User: What surface of the target does this nanobody cover?

Reply: The target is a MoaD/ThiS family protein from a Chloroflexota bacterium. The nanobody covers a loop where acidic and hydrophobic residues mingle, plus part of a nearby strand. No structure or outcome here comes from the lab: all are computed, with each effect judged by how a structure prediction rates the interface.

User: Here are the sequences, with numbering running straight along each chain rather than by an antibody scheme.

Target: MVKLILREKEYEVKPGMTLLSALQKISVIPESVIATRDGEMILDDEILKDGDVVKLIAVISGGDSFTTKDTKGH

Starting nanobody: QVQLVESGGGLVQPGGRLRLSCAASGFTSDKRIMQWYRQSPGTERELVAAILVSIGYTDYGDSVKGRFTISRDNAKTTVYLEMNSLKPEDTATYYCSAKHGGNRYWGRGTQVTVSS

In silico complex, binder last:
Amino acid sequence: MVKLILREKEYEVKPGMTLLSALQKISVIPESVIATRDGEMILDDEILKDGDVVKLIAVISGGDSFTTKDTKGH
Amino acid sequence: QVQLVESGGGLVQPGGRLRLSCAASGFTSDKRIMQWYRQSPGTERELVAAILVSIGYTDYGDSVKGRFTISRDNAKTTVYLEMNSLKPEDTATYYCSAKHGGNRYWGRGTQVTVSS
Repeated sequence: MVKLILREKEYEVKPGMTLLSALQKISVIPESVIATRDGEMILDDEILKDGDVVKLIAVISGGDSFTTKDTKGH
Repeated sequence: QVQLVESGGGLVQPGGRLRLSCAASGFTSDKRIMQWYRQSPGTERELVAAILVSIGYTDYGDSVKGRFTISRDNAKTTVYLEMNSLKPEDTATYYCSAKHGGNRYWGRGTQVTVSS
């Protein structure tokens, strides 16, 4: 199974699908999140593999609110 | 023909600053993750910073957080790495990388040397 984590919620999907398909399956708007796996950002065309843990970080609508000064740190 | 061309490397003293540039060409869209990696001889390549080009979201390696800033130009074809408070430990070859369309691309690298 693949685990997707958004805030306090965890979702599981089958492996072998794209990140885009996984986000749609759990009803998350792809443009509303940044996805990371193993400490690296991944794009919505990434194929998810068994055992993957994808952390989703919610982003502000409109996409233009992010700058280097406004980016949340880790 | 995807091409990534780094520039801006050089020799600086500890505490100095440099700005690296990576000019990207041959991509068909802004659905890209652009990254800076670095590698010293005898070490593994280390992720330094990343930016999701479409929206400008950034992330940093722990060793550079607060000192380095990744940014992009308005056309989303060039990314920058502004390096401040440079330390000898930052000495490395810095590589531009892109993830796009299921592929990873690399530039040739630019040398940064921080030395007295």

What holds them together?

Reply: Binder I33 rests against target M41, I42 and L43, and binder Y57 against target I34 and M41. Target E40 forms salt bridges with binder K99 and R104 and a hydrogen bond with framework Y37. Binder K99 also hydrogen-bonds to the target's M41 backbone, and binder G102's backbone to target D45. This design is the current lead until another outranks it.

User: What does K31→N/G101→R/G102→R do to the nanobody? K31 brushes target L43 and D44, G101 grazes target D45, and G102 makes that backbone bond.

Reply: The design ranks far lower, and the prediction cannot place it reliably. Glycine allows backbone shapes that other residues resist, so replacing two may disturb CDR3 in this setting, though the three substitutions cannot be separated.

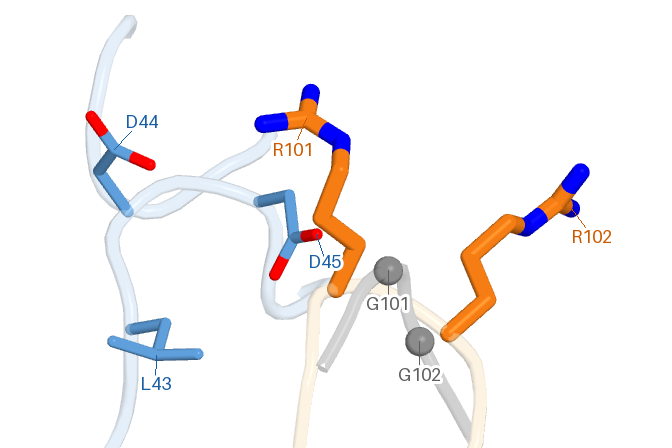
G102→R and G101→R, overlaid on the earlier pose near target L43, D44 and D45, with old side chains gray, new ones orange and target residues blue. Throughout, dashed lines are the polar contacts of just the one model drawn; the text counts only contacts that most of the models share.

User: And I33→V/I55→V/Y57→F? I33 and Y57 flank target M41, while I55 skims target I34 and V59.

Reply: It is a much poorer predicted binder, with no dependable pose. Each valine is one carbon shorter and phenylalanine lacks the hydroxyl, so even small trims may add up at a close fit.

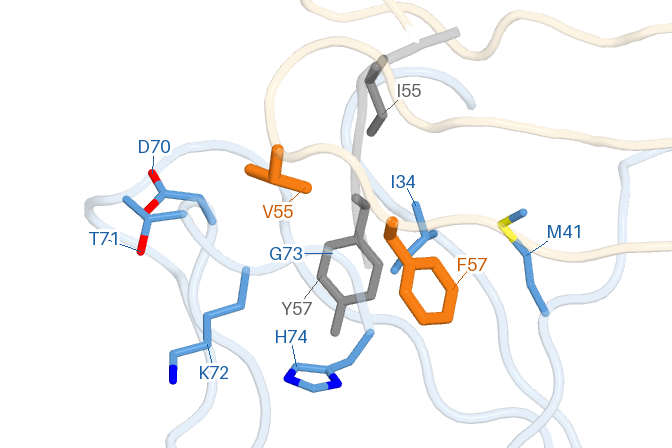
Y57→F and I55→V, with target I34, M41 and D70 through H74.

User: What about Q35→R/T58→H/D59→L? Q35 just reaches target E40, and the other two have no lasting contact.

Reply: This ranks lower, and its placement is uncertain. Arginine might suit an acid, but it could also crowd the binder residues already around target E40.

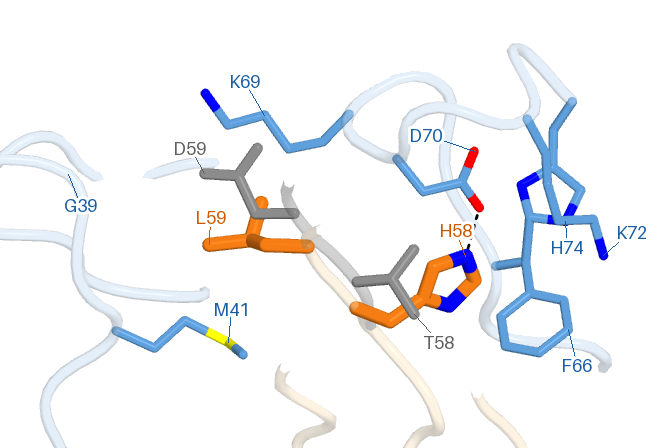
T58→H and D59→L, with target residues including G39, M41 and F66.

User: How does G56→E/D59→Y/H100→F fare? Of the old residues, only H100 meets the target, lightly, at L43.

Reply: The result is a poorer predicted binder without a settled pose. The original contacts are too faint to explain why.

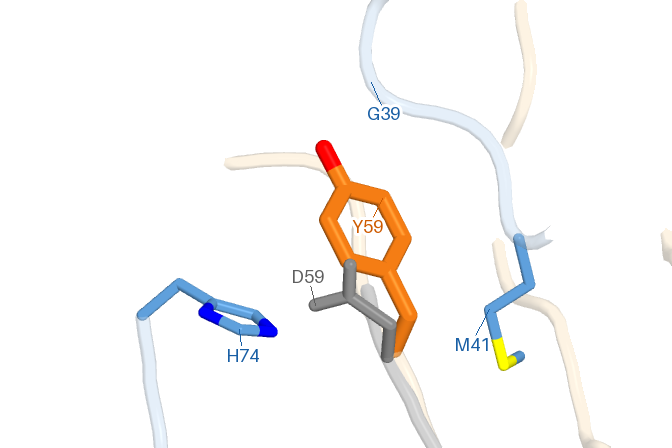
D59→Y, overlaid on the earlier pose, with target G39, M41 and H74.

User: Consider I33→R/I55→T/Y57→I. These positions face the target's hydrophobic patch around I34 and M41.

Reply: The ranking falls a long way, and no convincing complex emerges. A charge at position 33, a polar group at 55 and the loss of a ring at 57 all plausibly suit that greasy surface less well.

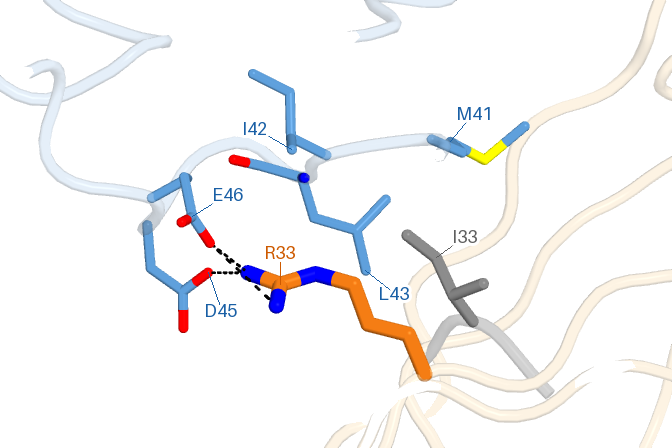
I33→R, with target M41, I42, L43, D45 and E46.

User: What happens with R32→V/I51→L/K99→E? R32 grazes target L43, I51 grazes target M41, and K99 bonds to target E40 and the M41 backbone.

Reply: It ranks far lower and finds no reliable position. K99→E is the natural suspect, since glutamate would repel target E40 and cannot donate the hydrogen bond, but it is not tested alone.

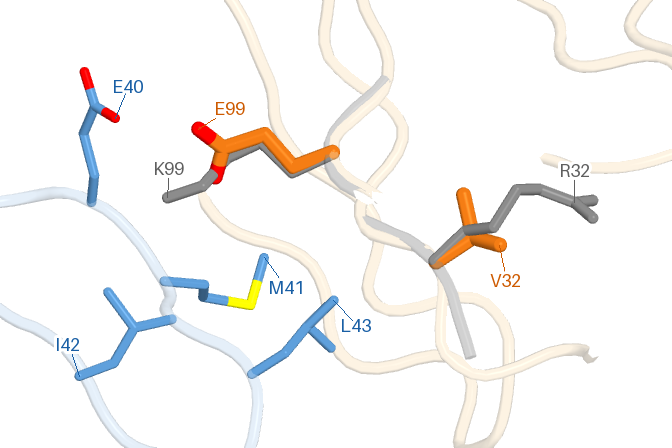
K99→E and R32→V, overlaid on the earlier pose, with target E40 through L43.

User: And L52→Y/Y57→F/R104→G? L52 brushes target I34, M41 and L43, Y57 leans on the first two, and R104 pairs with target E40.

Reply: This is a far poorer predicted binder, its pose unresolved. Glycine cannot make the salt bridge, and tyrosine may be too bulky at 52. The starting nanobody remains the current lead.

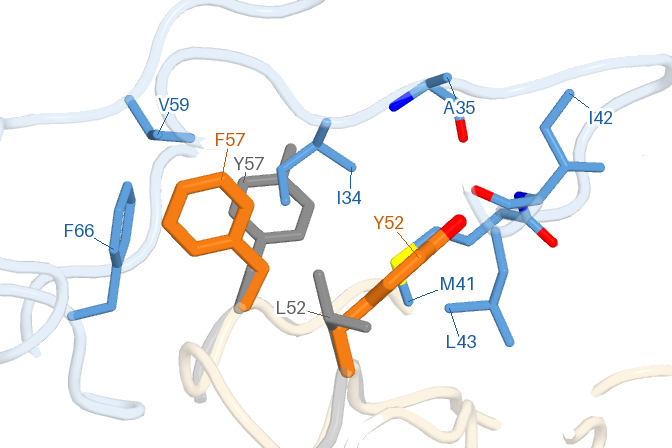
Y57→F and L52→Y, overlaid on the earlier pose, with target residues including I34, M41 and L43.

User: What of R32→I/I51→L/L52→K? All three make glancing contacts: R32 with target L43, I51 with target M41, and L52 with both and target I34.

Reply: It ranks higher, and all three substitutions enter the current lead. Binder I32 and L51 keep their light contacts, while K52 settles against target I34, although binder G102 loses its bond to target D45. Lysine's long hydrocarbon stem may cover the isoleucine while its charged tip stays in water.

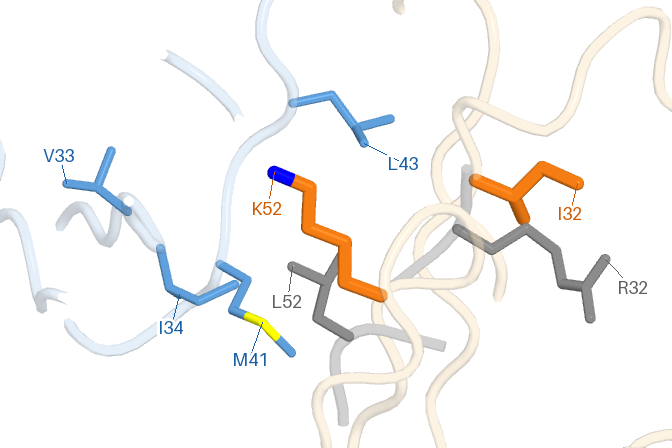
L52→K and R32→I, with target V33, I34, M41 and L43.

User: From there, what does I32→V/I33→F/L51→I do? I32 and L51 skim target L43 and M41 respectively, and I33 sits against target M41, I42 and L43.

Reply: The design ranks much lower, with no trustworthy placement. All three stay hydrophobic, so shape is the likelier problem: a ring may not fit where I33 does.

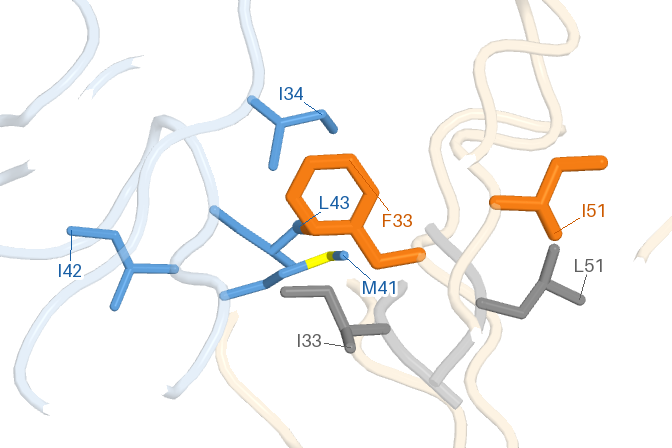
I33→F and L51→I, with target I34, M41, I42 and L43.

User: How about A50→L/K99→S/G101→T? A50 grazes target M41, K99 holds target E40 and the M41 backbone, and G101 brushes target D45.

Reply: That makes a much poorer predicted binder, which the prediction cannot dock with confidence. Serine is short and uncharged, so the salt bridge is probably missed, and leucine could add crowding near target M41.

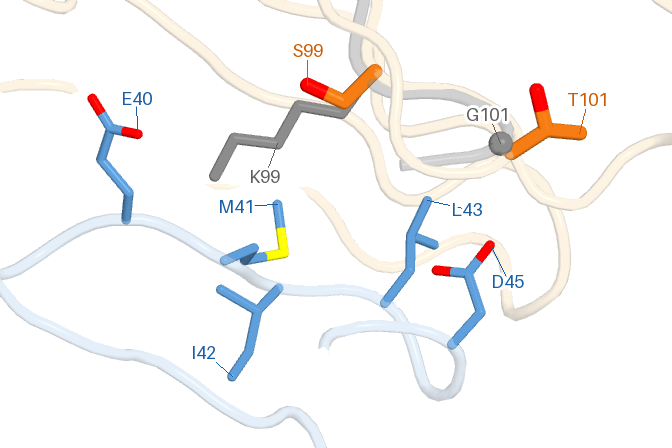
K99→S and G101→T, overlaid on the earlier pose, with target E40 through L43 and D45.

User: And K31→N/I55→M/R104→K? In the current lead, K31 and R104 form salt bridges with target D44 and E40 respectively, and I55 rests on target I34.

Reply: This is a better predicted binder and becomes the current lead. The pose shifts: binder N31 lies against target L43 and hydrogen-bonds to D44, binder M55 spans target I34 and V59, and binder K104 keeps the salt bridge. Broader packing may more than repay the lost charge pair at 31.

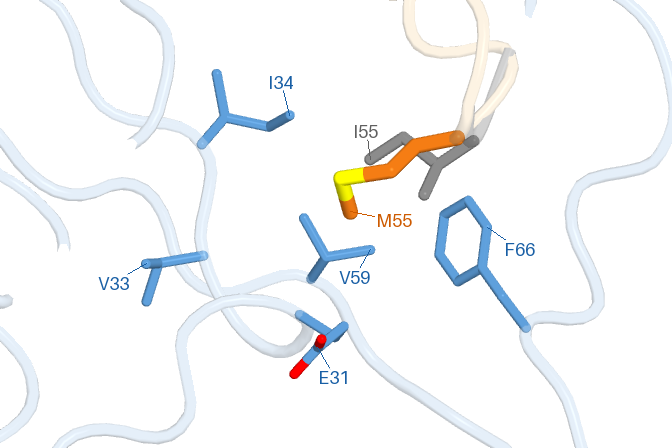
I55→M, with the old binder overlaid on the new pose, near target E31, V33, I34, V59 and F66.

User: What about G56→A/G101→R/G102→R? G56 grazes target T71, G101 grazes target D45, and G102's backbone again bonds to D45.

Reply: It ranks higher and takes over as the current lead. Binder A56 has no stable contact and R101 only brushes target D45, but R102 hydrogen-bonds to the D45 backbone and lies along target D45 and I47. That added contact may explain the gain. These arginines with N31 rank far lower on the starting nanobody, so their value appears to depend on the rest of the binder.

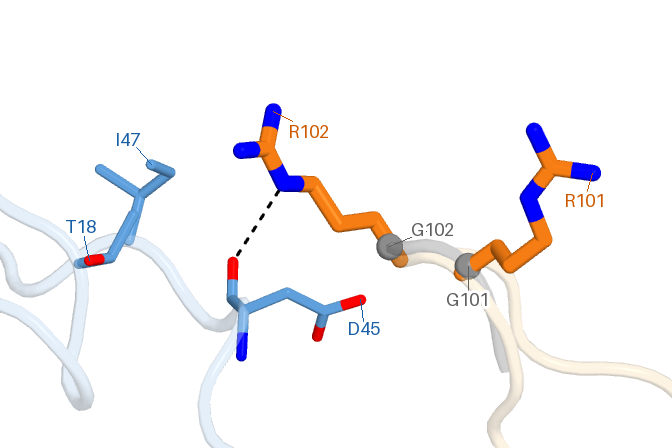
G102→R and G101→R, with target T18, D45 and I47.

User: How does I32→Y/R101→H/R102→G compare? I32 skims target L43, R101 skims target D45, and R102 engages target D45 and I47.

Reply: It ranks far lower. Binder Y32 and H101 keep the faint contacts, but G102 only grazes target D45, and binder N31 no longer rests on target L43. Loosening at both places probably contributes.

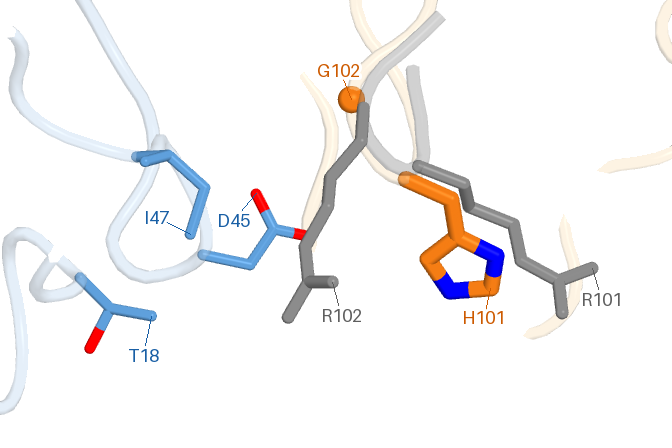
R102→G and R101→H, with target T18, D45 and I47.

User: And N31→E/I33→V/R102→S? N31 meets target L43 and D44, I33 covers target M41 through L43, and R102 reaches target D45 and I47.

Reply: The design is a far poorer predicted binder. The new glutamate puts a negative charge beside target D44, and the valine loses target I42. The serine hydrogen-bonds to target D45 but misses I47. Repulsion and thinner packing likely outweigh that bonding.

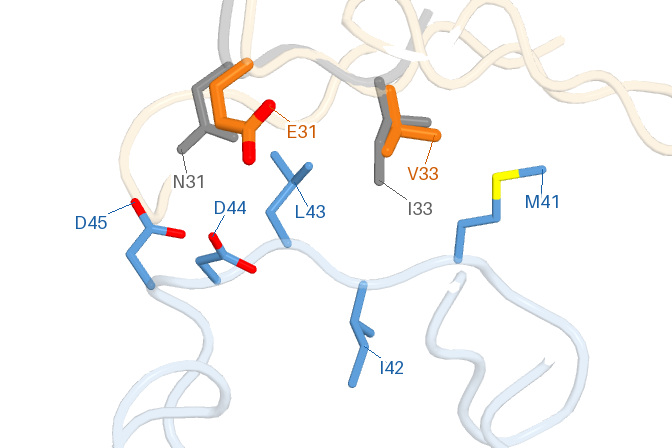
I33→V and N31→E, with target M41 through D45.

User: What does N31→K/M55→I/K104→R do? N31 contacts target L43 and D44, M55 spans target I34 and V59, and K104 pairs with target E40.

Reply: This reversal of three earlier substitutions ranks lower. Binder K31 regains its salt bridge to target D44 and R104 pairs with target E40, but the packing against target L43 and V59 by positions 31 and 55 is lost. Again, coverage seems to matter more than the extra charge pair.

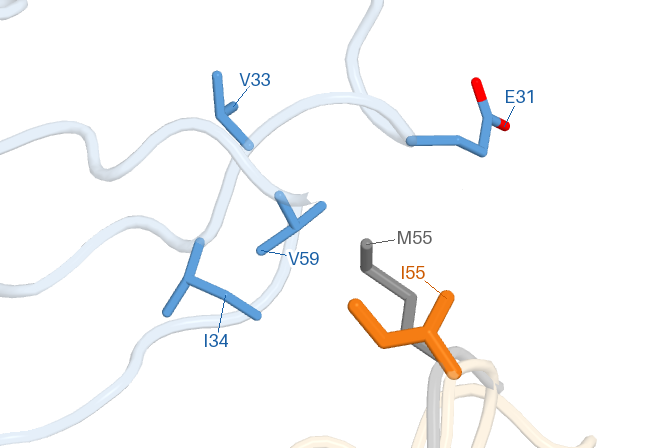
M55→I, with target E31, V33, I34 and V59.

User: What about I32→M/Y57→P/R101→H? I32 brushes target L43, Y57 now covers target I34, M41 and V59, and R101 brushes target D45.

Reply: It ranks much lower, with no credible pose. Proline removes a broad aromatic surface and restricts the backbone, making it the likeliest cause, though the other substitutions may contribute.

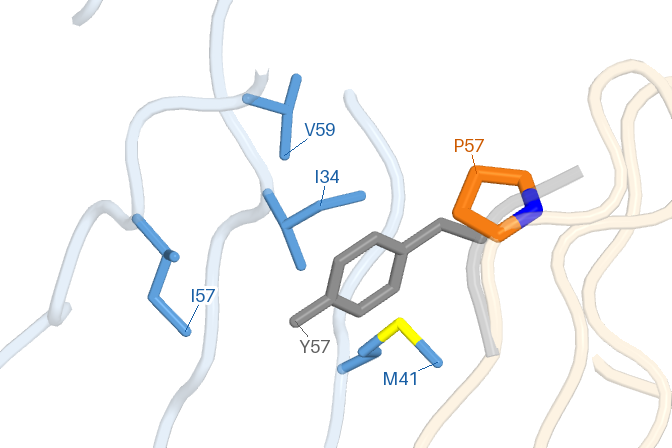
Y57→P, overlaid on the earlier pose, with target I34, M41, I57 and V59.

User: Which design comes out best overall?

Reply: The one carrying K31→N/R32→I/I51→L/L52→K/I55→M/G56→A/G101→R/G102→R/R104→K. It is a far better predicted binder than the start, with a confidently modelled interface.

Final nanobody: QVQLVESGGGLVQPGGRLRLSCAASGFTSDNIIMQWYRQSPGTERELVAALKVSMAYTDYGDSVKGRFTISRDNAKTTVYLEMNSLKPEDTATYYCSAKHRRNKYWGRGTQVTVSS

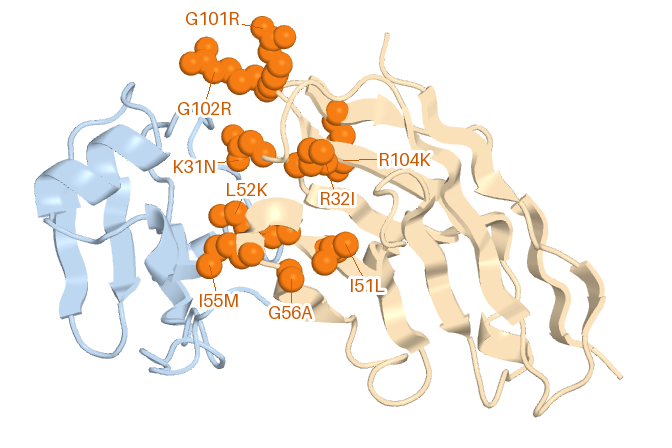
The final complex, with the target pale blue, the binder pale orange and side chains that differ from the start as orange spheres.

User: So what does this target want from a binder?

Reply: The predictions favor close hydrophobic coverage beside partners for the target's acids, although grouped substitutions leave each position's share uncertain. On the binder, that means isoleucine at 33 against target M41, I42 and L43, tyrosine at 57 over target I34, M41 and V59, and long, flexible side chains around target I34, namely lysine at 52 and methionine at 55.

For target E40, they favor binder Y37 as a hydrogen-bond donor, lysine at 99 and a positive charge at 104. Binder N31 suits target L43 and D44, and, with the other substitutions in place, binder R102 suits target D45 and I47.

They disfavor acids facing target E40 or D44, loss of the positive charges beside E40, and shortening of binder R102. Every design that replaces binder I33 or Y57 ranks far lower, so even conservative substitutions there look risky.